Interviewer: What surface of the target does this nanobody cover?

Designer: A largely hydrophobic patch on a bacterial HIT domain-containing protein, formed by a short helix and neighbouring loops. All structures and binding effects here are computed, not measured.

Interviewer: The target sequence is: MRCVFCAIRDGQLPANVVAEDAQAFAILDINPINDGHTLVIPRTHAETLFDMAEEDVVATVRLARRVADGIRRGLQPDGLNLLQNNGAAAFQTVPHFHVHVIPRWEDDRKGFTWDLVPGSPSRMRAIADRIRAAL

The starting nanobody is: QVQLQESGGGLVQAGGSLRLSCAASGSDFFILGMGWYRQAPGKEREFVAGIYQAGATKYADSVKGRFTISRDNDTVYLQMNSLKPEDTAVYYCAARVVFAGGLYEPTEYWGQGTQVTVSS

This is the structural model for those sequences.
Amino acid sequence: MRCVFCAIRDGQLPANVVAEDAQAFAILDINPINDGHTLVIPRTHAETLFDMAEEDVVATVRLARRVADGIRRGLQPDGLNLLQNNGAAAFQTVPHFHVHVIPRWEDDRKGFTWDLVPGSPSRMRAIADRIRAAL
Amino acid sequence: QVQLQESGGGLVQAGGSLRLSCAASGSDFFILGMGWYRQAPGKEREFVAGIYQAGATKYADSVKGRFTISRDNDTVYLQMNSLKPEDTAVYYCAARVVFAGGLYEPTEYWGQGTQVTVSS
């Protein structure tokens, strides 16, 4: 499968690169939620968080923070989301791990809402036990 | 350039099934996503289903639970089950692509369309 992020890393496709270092690069999203919507991408190809070496996760998030700081100063949004999707159920669109940095403004009408359900204490305790046992 | 070729349309009785396919061909392109739109006589073209490179999917409410979109490399499929007369339309394959060596600006390509007719 051909990867557009690998093609950008390798100079086969141009992009608006806003930051980069030896381990990761940051480009504007071509379908932005808001102005400044940026993707921070490790140079190493791994499809999801679960395929990533820990060093590459750290490097990618470190660059994402630098990008977020630049967005805060340069675009002065009212808020900001960091979002990383793993798998089709979480709406991952490109099969290469990437972190979204999304500037937000009051009244931008970009919904980021979930249908929340109150938790059951006993069910929550059982779920916590299962997660701890699998760590 | 990219060419999209649809196939699999036809006439089917209500409750029946059809599977559409669409193959993208050309040189030096990367597919960001593919999908299906449809246009009934006298109506505007409407979105039916879409799939991204990593497998994320979107469906129009009118087809959820009945239609399934899938992809194998540069070919997209639409499995249409429990067809209704209201599904009668020309179905168009669409793809958003970028070209190697070009600008990072997606271009949308469309197929010629394939007729789906669902009789009562």

Where do its binding loops, the CDRs, sit?

Designer: With each chain numbered sequentially, CDR1 lies near target Cys3 and Val4, CDR2 along target Phe91 to Pro95, and CDR3 over target Ile8, Leu13 and Ile30. Each design is built on and compared with the incumbent, the best so far.

Interviewer: What is the predicted effect of Q53R, A100T and L103V on binding?

Designer: Negative, strongly so. Binder Gln53 lies against target Met1 and Pro95 and hydrogen-bonds to the target backbone, while the other two positions only graze the surface. The variant has no reliable placement, so the cause is unclear. The starting nanobody stays.

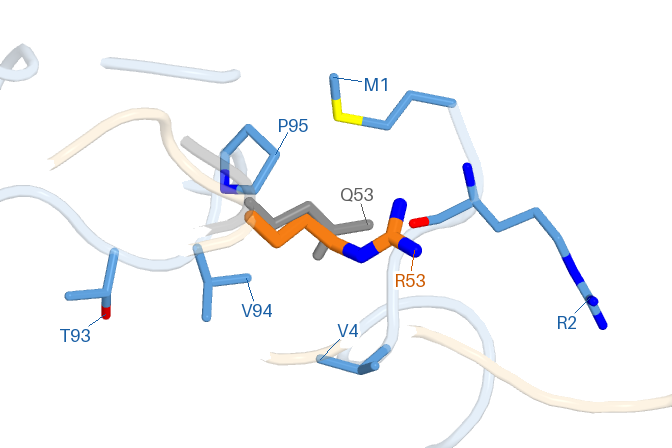
Q53R, overlaid on the earlier pose near target Met1, Arg2 and Pro95, with the old side chain gray, the new one orange and target residues blue. Dashes in these pictures mark polar contacts in a single prediction; the text counts only contacts that most of the models share.

Interviewer: Would Q53E outcompete the incumbent?

Designer: Yes, it is predicted to, and it becomes the incumbent. Binder Glu53 gives up target Met1 and the bond to Arg2, but keeps Pro95 and a backbone hydrogen bond with Thr93. Binder Tyr104 reaches target Ile27 and trades packing against Pro14 for a backbone bond. A negative charge may suit the neighbourhood of target Arg2, though Glu53 forms no salt bridge.

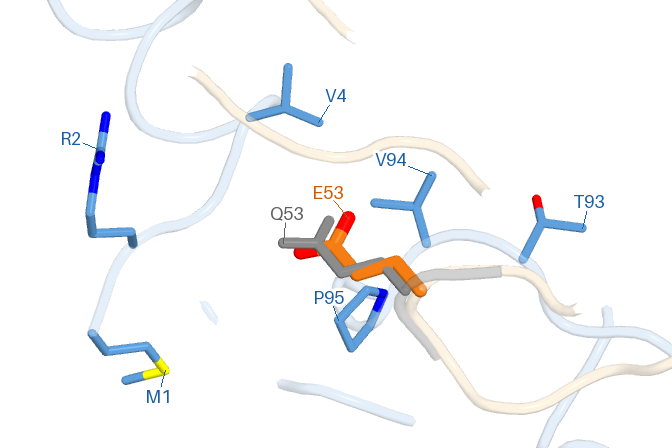
Q53E near target Arg2, Thr93 and Pro95.

Interviewer: I'm curious whether F29W, F30Y, A54V and Y104F leave the target bound more firmly.

Designer: No, far less firmly in the prediction, so they are dropped. Binder Phe30, Ala54 and Tyr104 each fit against a broad piece of the target, and this design alters them all. No dependable complex emerges to show which matters.

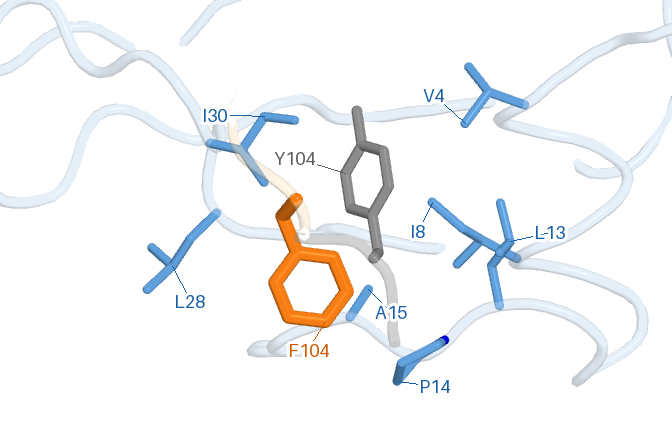
Y104F near target Val4, Ile8, Pro14 and Ile30.

Interviewer: Suppose Y52F, F99M and A100L are introduced. What happens to binding?

Designer: It is expected to improve, and all three carry forward. Binder Phe52 covers target Phe91 and Thr93 as tyrosine does, suggesting the hydroxyl is dispensable. The longer Leu100 reaches target Gln12, while binder Met99 remains peripheral. Binder Phe29 gains a backbone hydrogen bond to target Arg2, but binder Asp28 loses its salt bridge there, and binder Gly101 its bond to Gln12. No single change can take the credit.

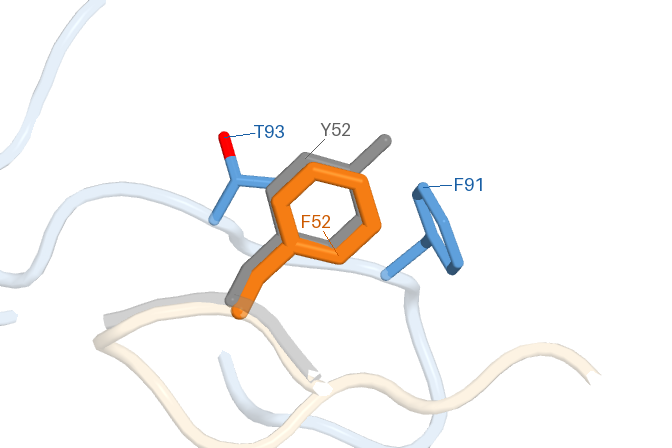
Y52F beside target Phe91 and Thr93.

Interviewer: Do D28G, L32V, G55S and E105N do anything to binding at all?

Designer: Yes, they greatly weaken predicted binding, and the incumbent stands. All four original residues only skim the target, and the variant cannot be placed with confidence, so contacts don't explain it. Adding and removing glycines might alter the loops' shapes.

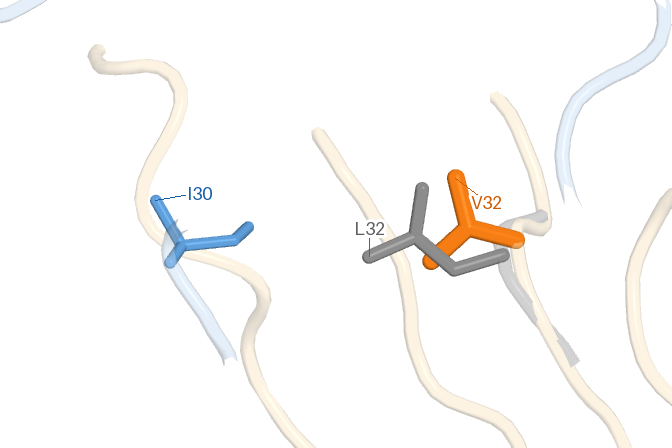
L32V, overlaid on the earlier pose near target Ile30.

Interviewer: What would you expect from E53Q, A56P, L100A and Y104W?

Designer: Expect much weaker binding, so none is kept. Binder Gln53 regains its bond to target Arg2, and binder Pro56 spreads across the loop around target Phe91. However, the short Ala100 falls back from target Gln12, and the bulkier Trp104 loses target Ile27 and the backbone bond with Pro14. Those losses may outweigh the gains.

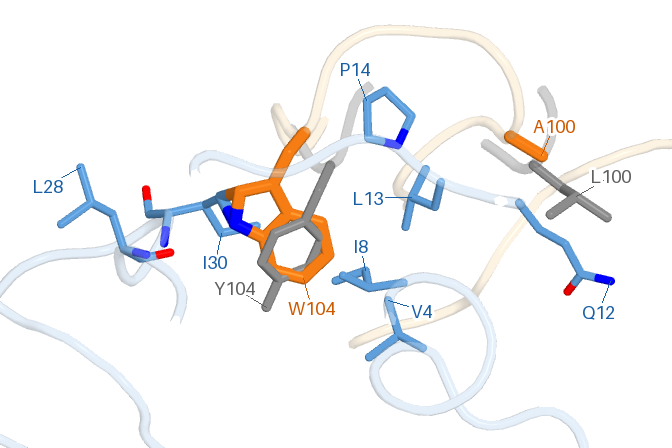
Y104W and L100A near target Ile8, Gln12, Pro14 and Ile30.

Interviewer: What is the computed effect of F29M?

Designer: Neutral, so the incumbent keeps Phe29. Its backbone bond to target Arg2 disappears in the variant, while binder Leu32 gains contact with target Val4. The aromatic ring at this edge position seems to contribute little.

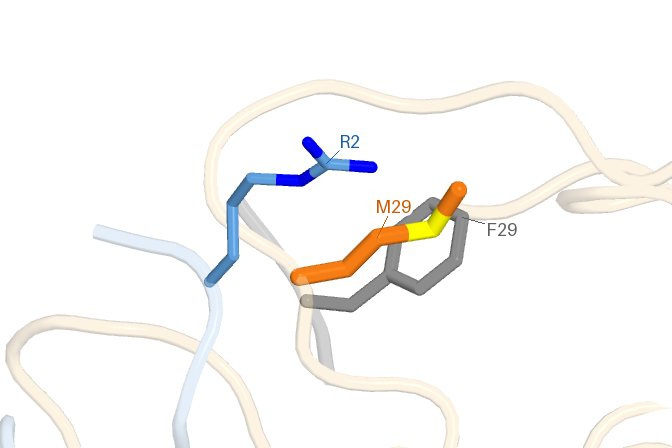
F29M beside target Arg2.

Interviewer: Would G102R outcompete the incumbent?

Designer: No, it is predicted to lose, and Gly102 stays. Glycine and arginine alike merely brush target Leu13 and Pro14, and binder Gly101 even recovers its backbone bond with target Gln12. The contacts leave the loss unexplained.

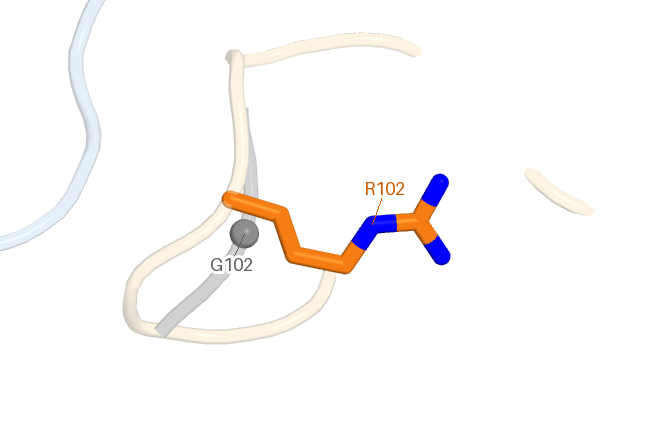
G102R, with no target residue close enough to draw.

Interviewer: Do F52I, G102L and P106I leave the target held more firmly?

Designer: No, the modelled hold is much weaker, and they are discarded. In the incumbent, Phe52 rests on target Phe91 and Thr93, and binder Pro106 on target Ile30. The variant finds no convincing position. Replacing a flat ring with branched isoleucine may spoil the fit against Phe91, but that change isn't isolated.

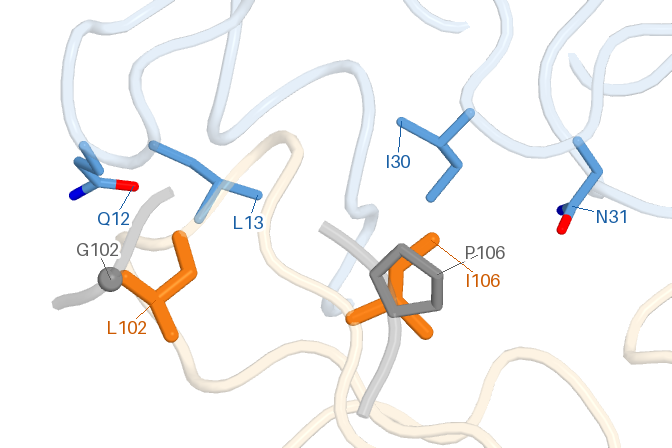
P106I and G102L, overlaid on the earlier pose near target Leu13, Ile30 and Asn31.

Interviewer: Suppose F29Y, A54V, R96W and G102D go in. What happens?

Designer: Predicted binding weakens sharply, so the incumbent remains. Binder Arg96 hydrogen-bonds to target Asn31, whereas tryptophan makes no lasting contact. Binder Val54 adds target Gly87 and Ala88 but loses alanine's backbone bond with Thr93, perhaps because its branch holds the backbones apart.

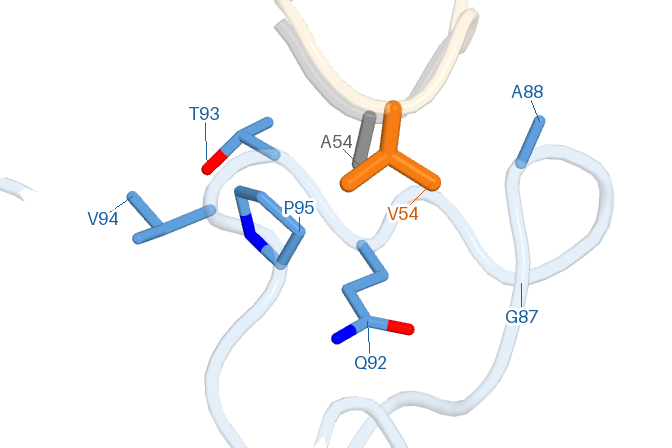
A54V among target Gly87, Ala88, Thr93 and Pro95.

Interviewer: Do F29M, M99F, L103P and P106M affect binding at all?

Designer: Yes, they strengthen it in the prediction, giving a new incumbent. Flexible Met106 keeps proline's contact with target Ile30, while binder Pro103 draws back from target Pro14. Contacts at binder positions 29 and 99 are unchanged. Elsewhere, binder Phe30, Leu32 and Gly101 engage target Leu13, Val4 and Gln12 respectively, though binder Arg96 loses target Asn31 and binder Tyr104 loses target Leu13. The gain may come from the loops settling together.

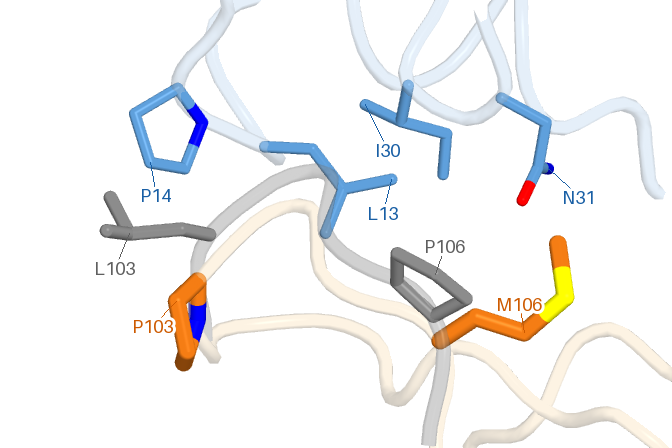
P106M and L103P near target Leu13, Pro14 and Ile30.

Interviewer: What should I expect from M29W, F52G and T57E?

Designer: Expect far weaker binding, with nothing carried forward. Binder Gly52 has no side chain to cover target Phe91 and Thr93, and binder Lys58 and Ala54 lose target Phe91 and Val94 respectively. Binder Trp29 also lets go of target Arg2, while position 57 stays marginal. Removing the ring plausibly loosens CDR2's whole grip.

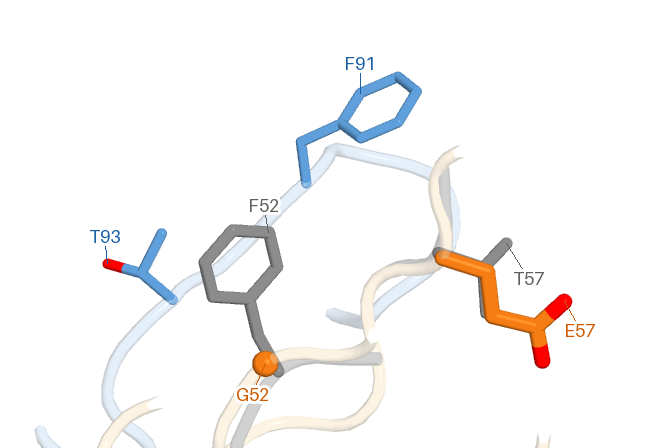
F52G and T57E beside target Phe91 and Thr93.

Interviewer: What is the modelled effect of F30M, A56P, G102T and Y104F?

Designer: Negative, by a wide margin, and the incumbent holds. Binder Met30 misses target Ala7 and Leu13, which phenylalanine covers, and binder Leu100 loses target Gln12. Binder Thr102 stays peripheral, while Pro56 and Phe104 both touch more of the target. More contact evidently need not mean a better fit.

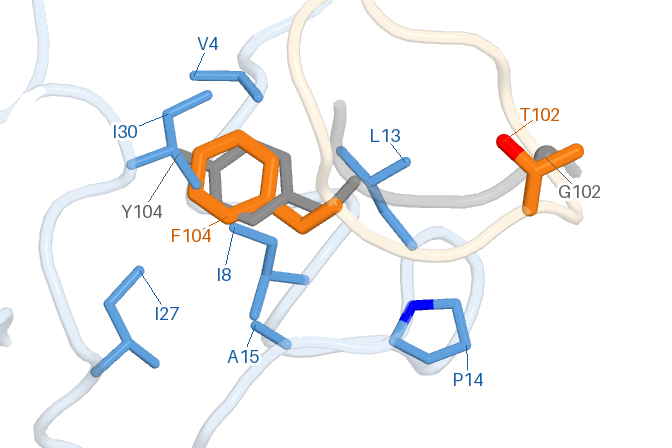
Y104F and G102T near target Ile8, Leu13, Pro14 and Ile27.

Interviewer: Would L32I with A54V outcompete the incumbent?

Designer: No, it is predicted to lose heavily and is set aside. Binder Ile32 loses leucine's contact with target Val4. Binder Val54 again reaches target Gly87 and Ala88 while losing the Thr93 backbone bond. Every design with Val54 so far fares badly, which suggests a tight space, though other changes always accompany it.

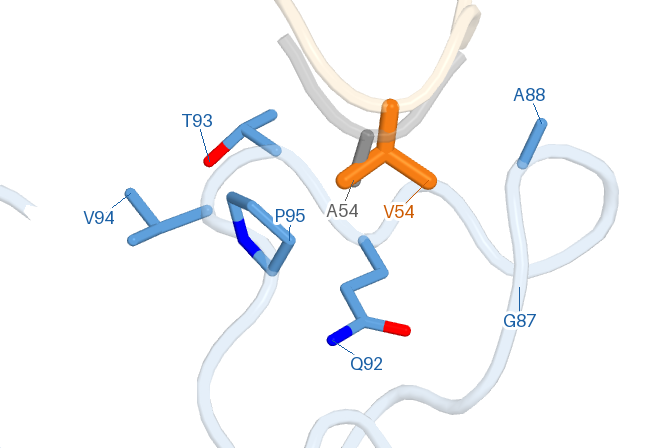
A54V near target Gly87, Ala88, Gln92 and Thr93.

Interviewer: I'm curious whether G33E with G102R leaves the target bound more firmly.

Designer: Yes, more firmly as computed, and both are kept. Binder position 33 has no stable contact before or after, and Arg102 only grazes the target. Target Leu13 passes from binder Phe30 to Tyr104, which hardly explains the gain. Since G102R alone loses on an earlier incumbent, Glu33 or the intervening changes probably make the difference.

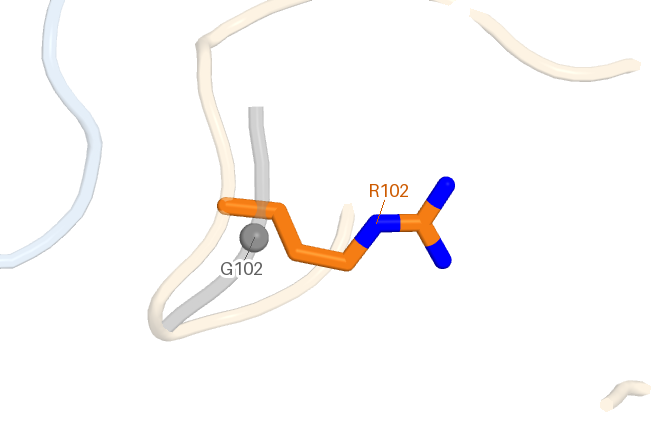
G102R, with no target residue near enough to appear.

Interviewer: Which design is best overall?

Designer: That one, predicted to bind far better than the start, with a confidently modelled interface. It carries F29M, G33E, Y52F, Q53E, A100L, G102R, L103P and P106M.

Its sequence is: QVQLQESGGGLVQAGGSLRLSCAASGSDMFILEMGWYRQAPGKEREFVAGIFEAGATKYADSVKGRFTISRDNDTVYLQMNSLKPEDTAVYYCAARVVFLGRPYEMTEYWGQGTQVTVSS

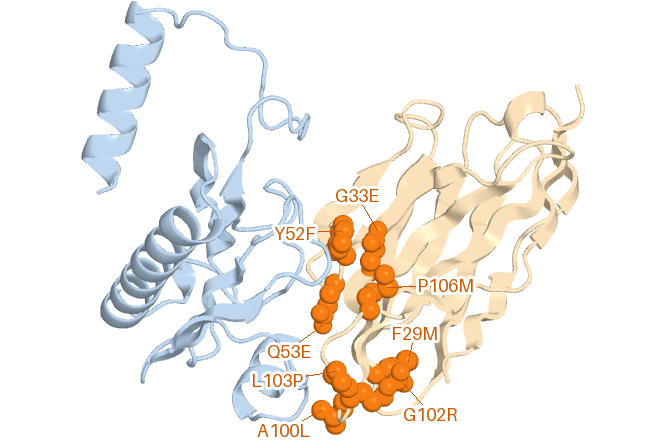
The whole final complex, with the target pale blue, the binder pale orange and side chains that differ from the start as orange spheres.

Interviewer: What does this target want from a binder?

Designer: The predictions favor aromatic rings on its hydrophobic surfaces: binder Phe30 over target Cys3, Val4 and Ala7, binder Tyr104 among target Ile8, Leu13, Ile27 and Ile30, and binder Phe52 against target Phe91, supported by binder Ala56 and Lys58. They favor a small Ala54 that lets the backbone pair with target Thr93, and glutamate at binder position 53, the only gain traced to a single change. At the rim, binder Val98 and Leu100 supply aliphatic packing against target Leu13 and Gln12, and binder Gly101 adds a backbone bond.

They disfavor designs that put valine at binder position 54 or proline at 56, remove the ring at 52, or replace Leu32, Phe30 or Tyr104, although each of those warnings rests on changes made in groups.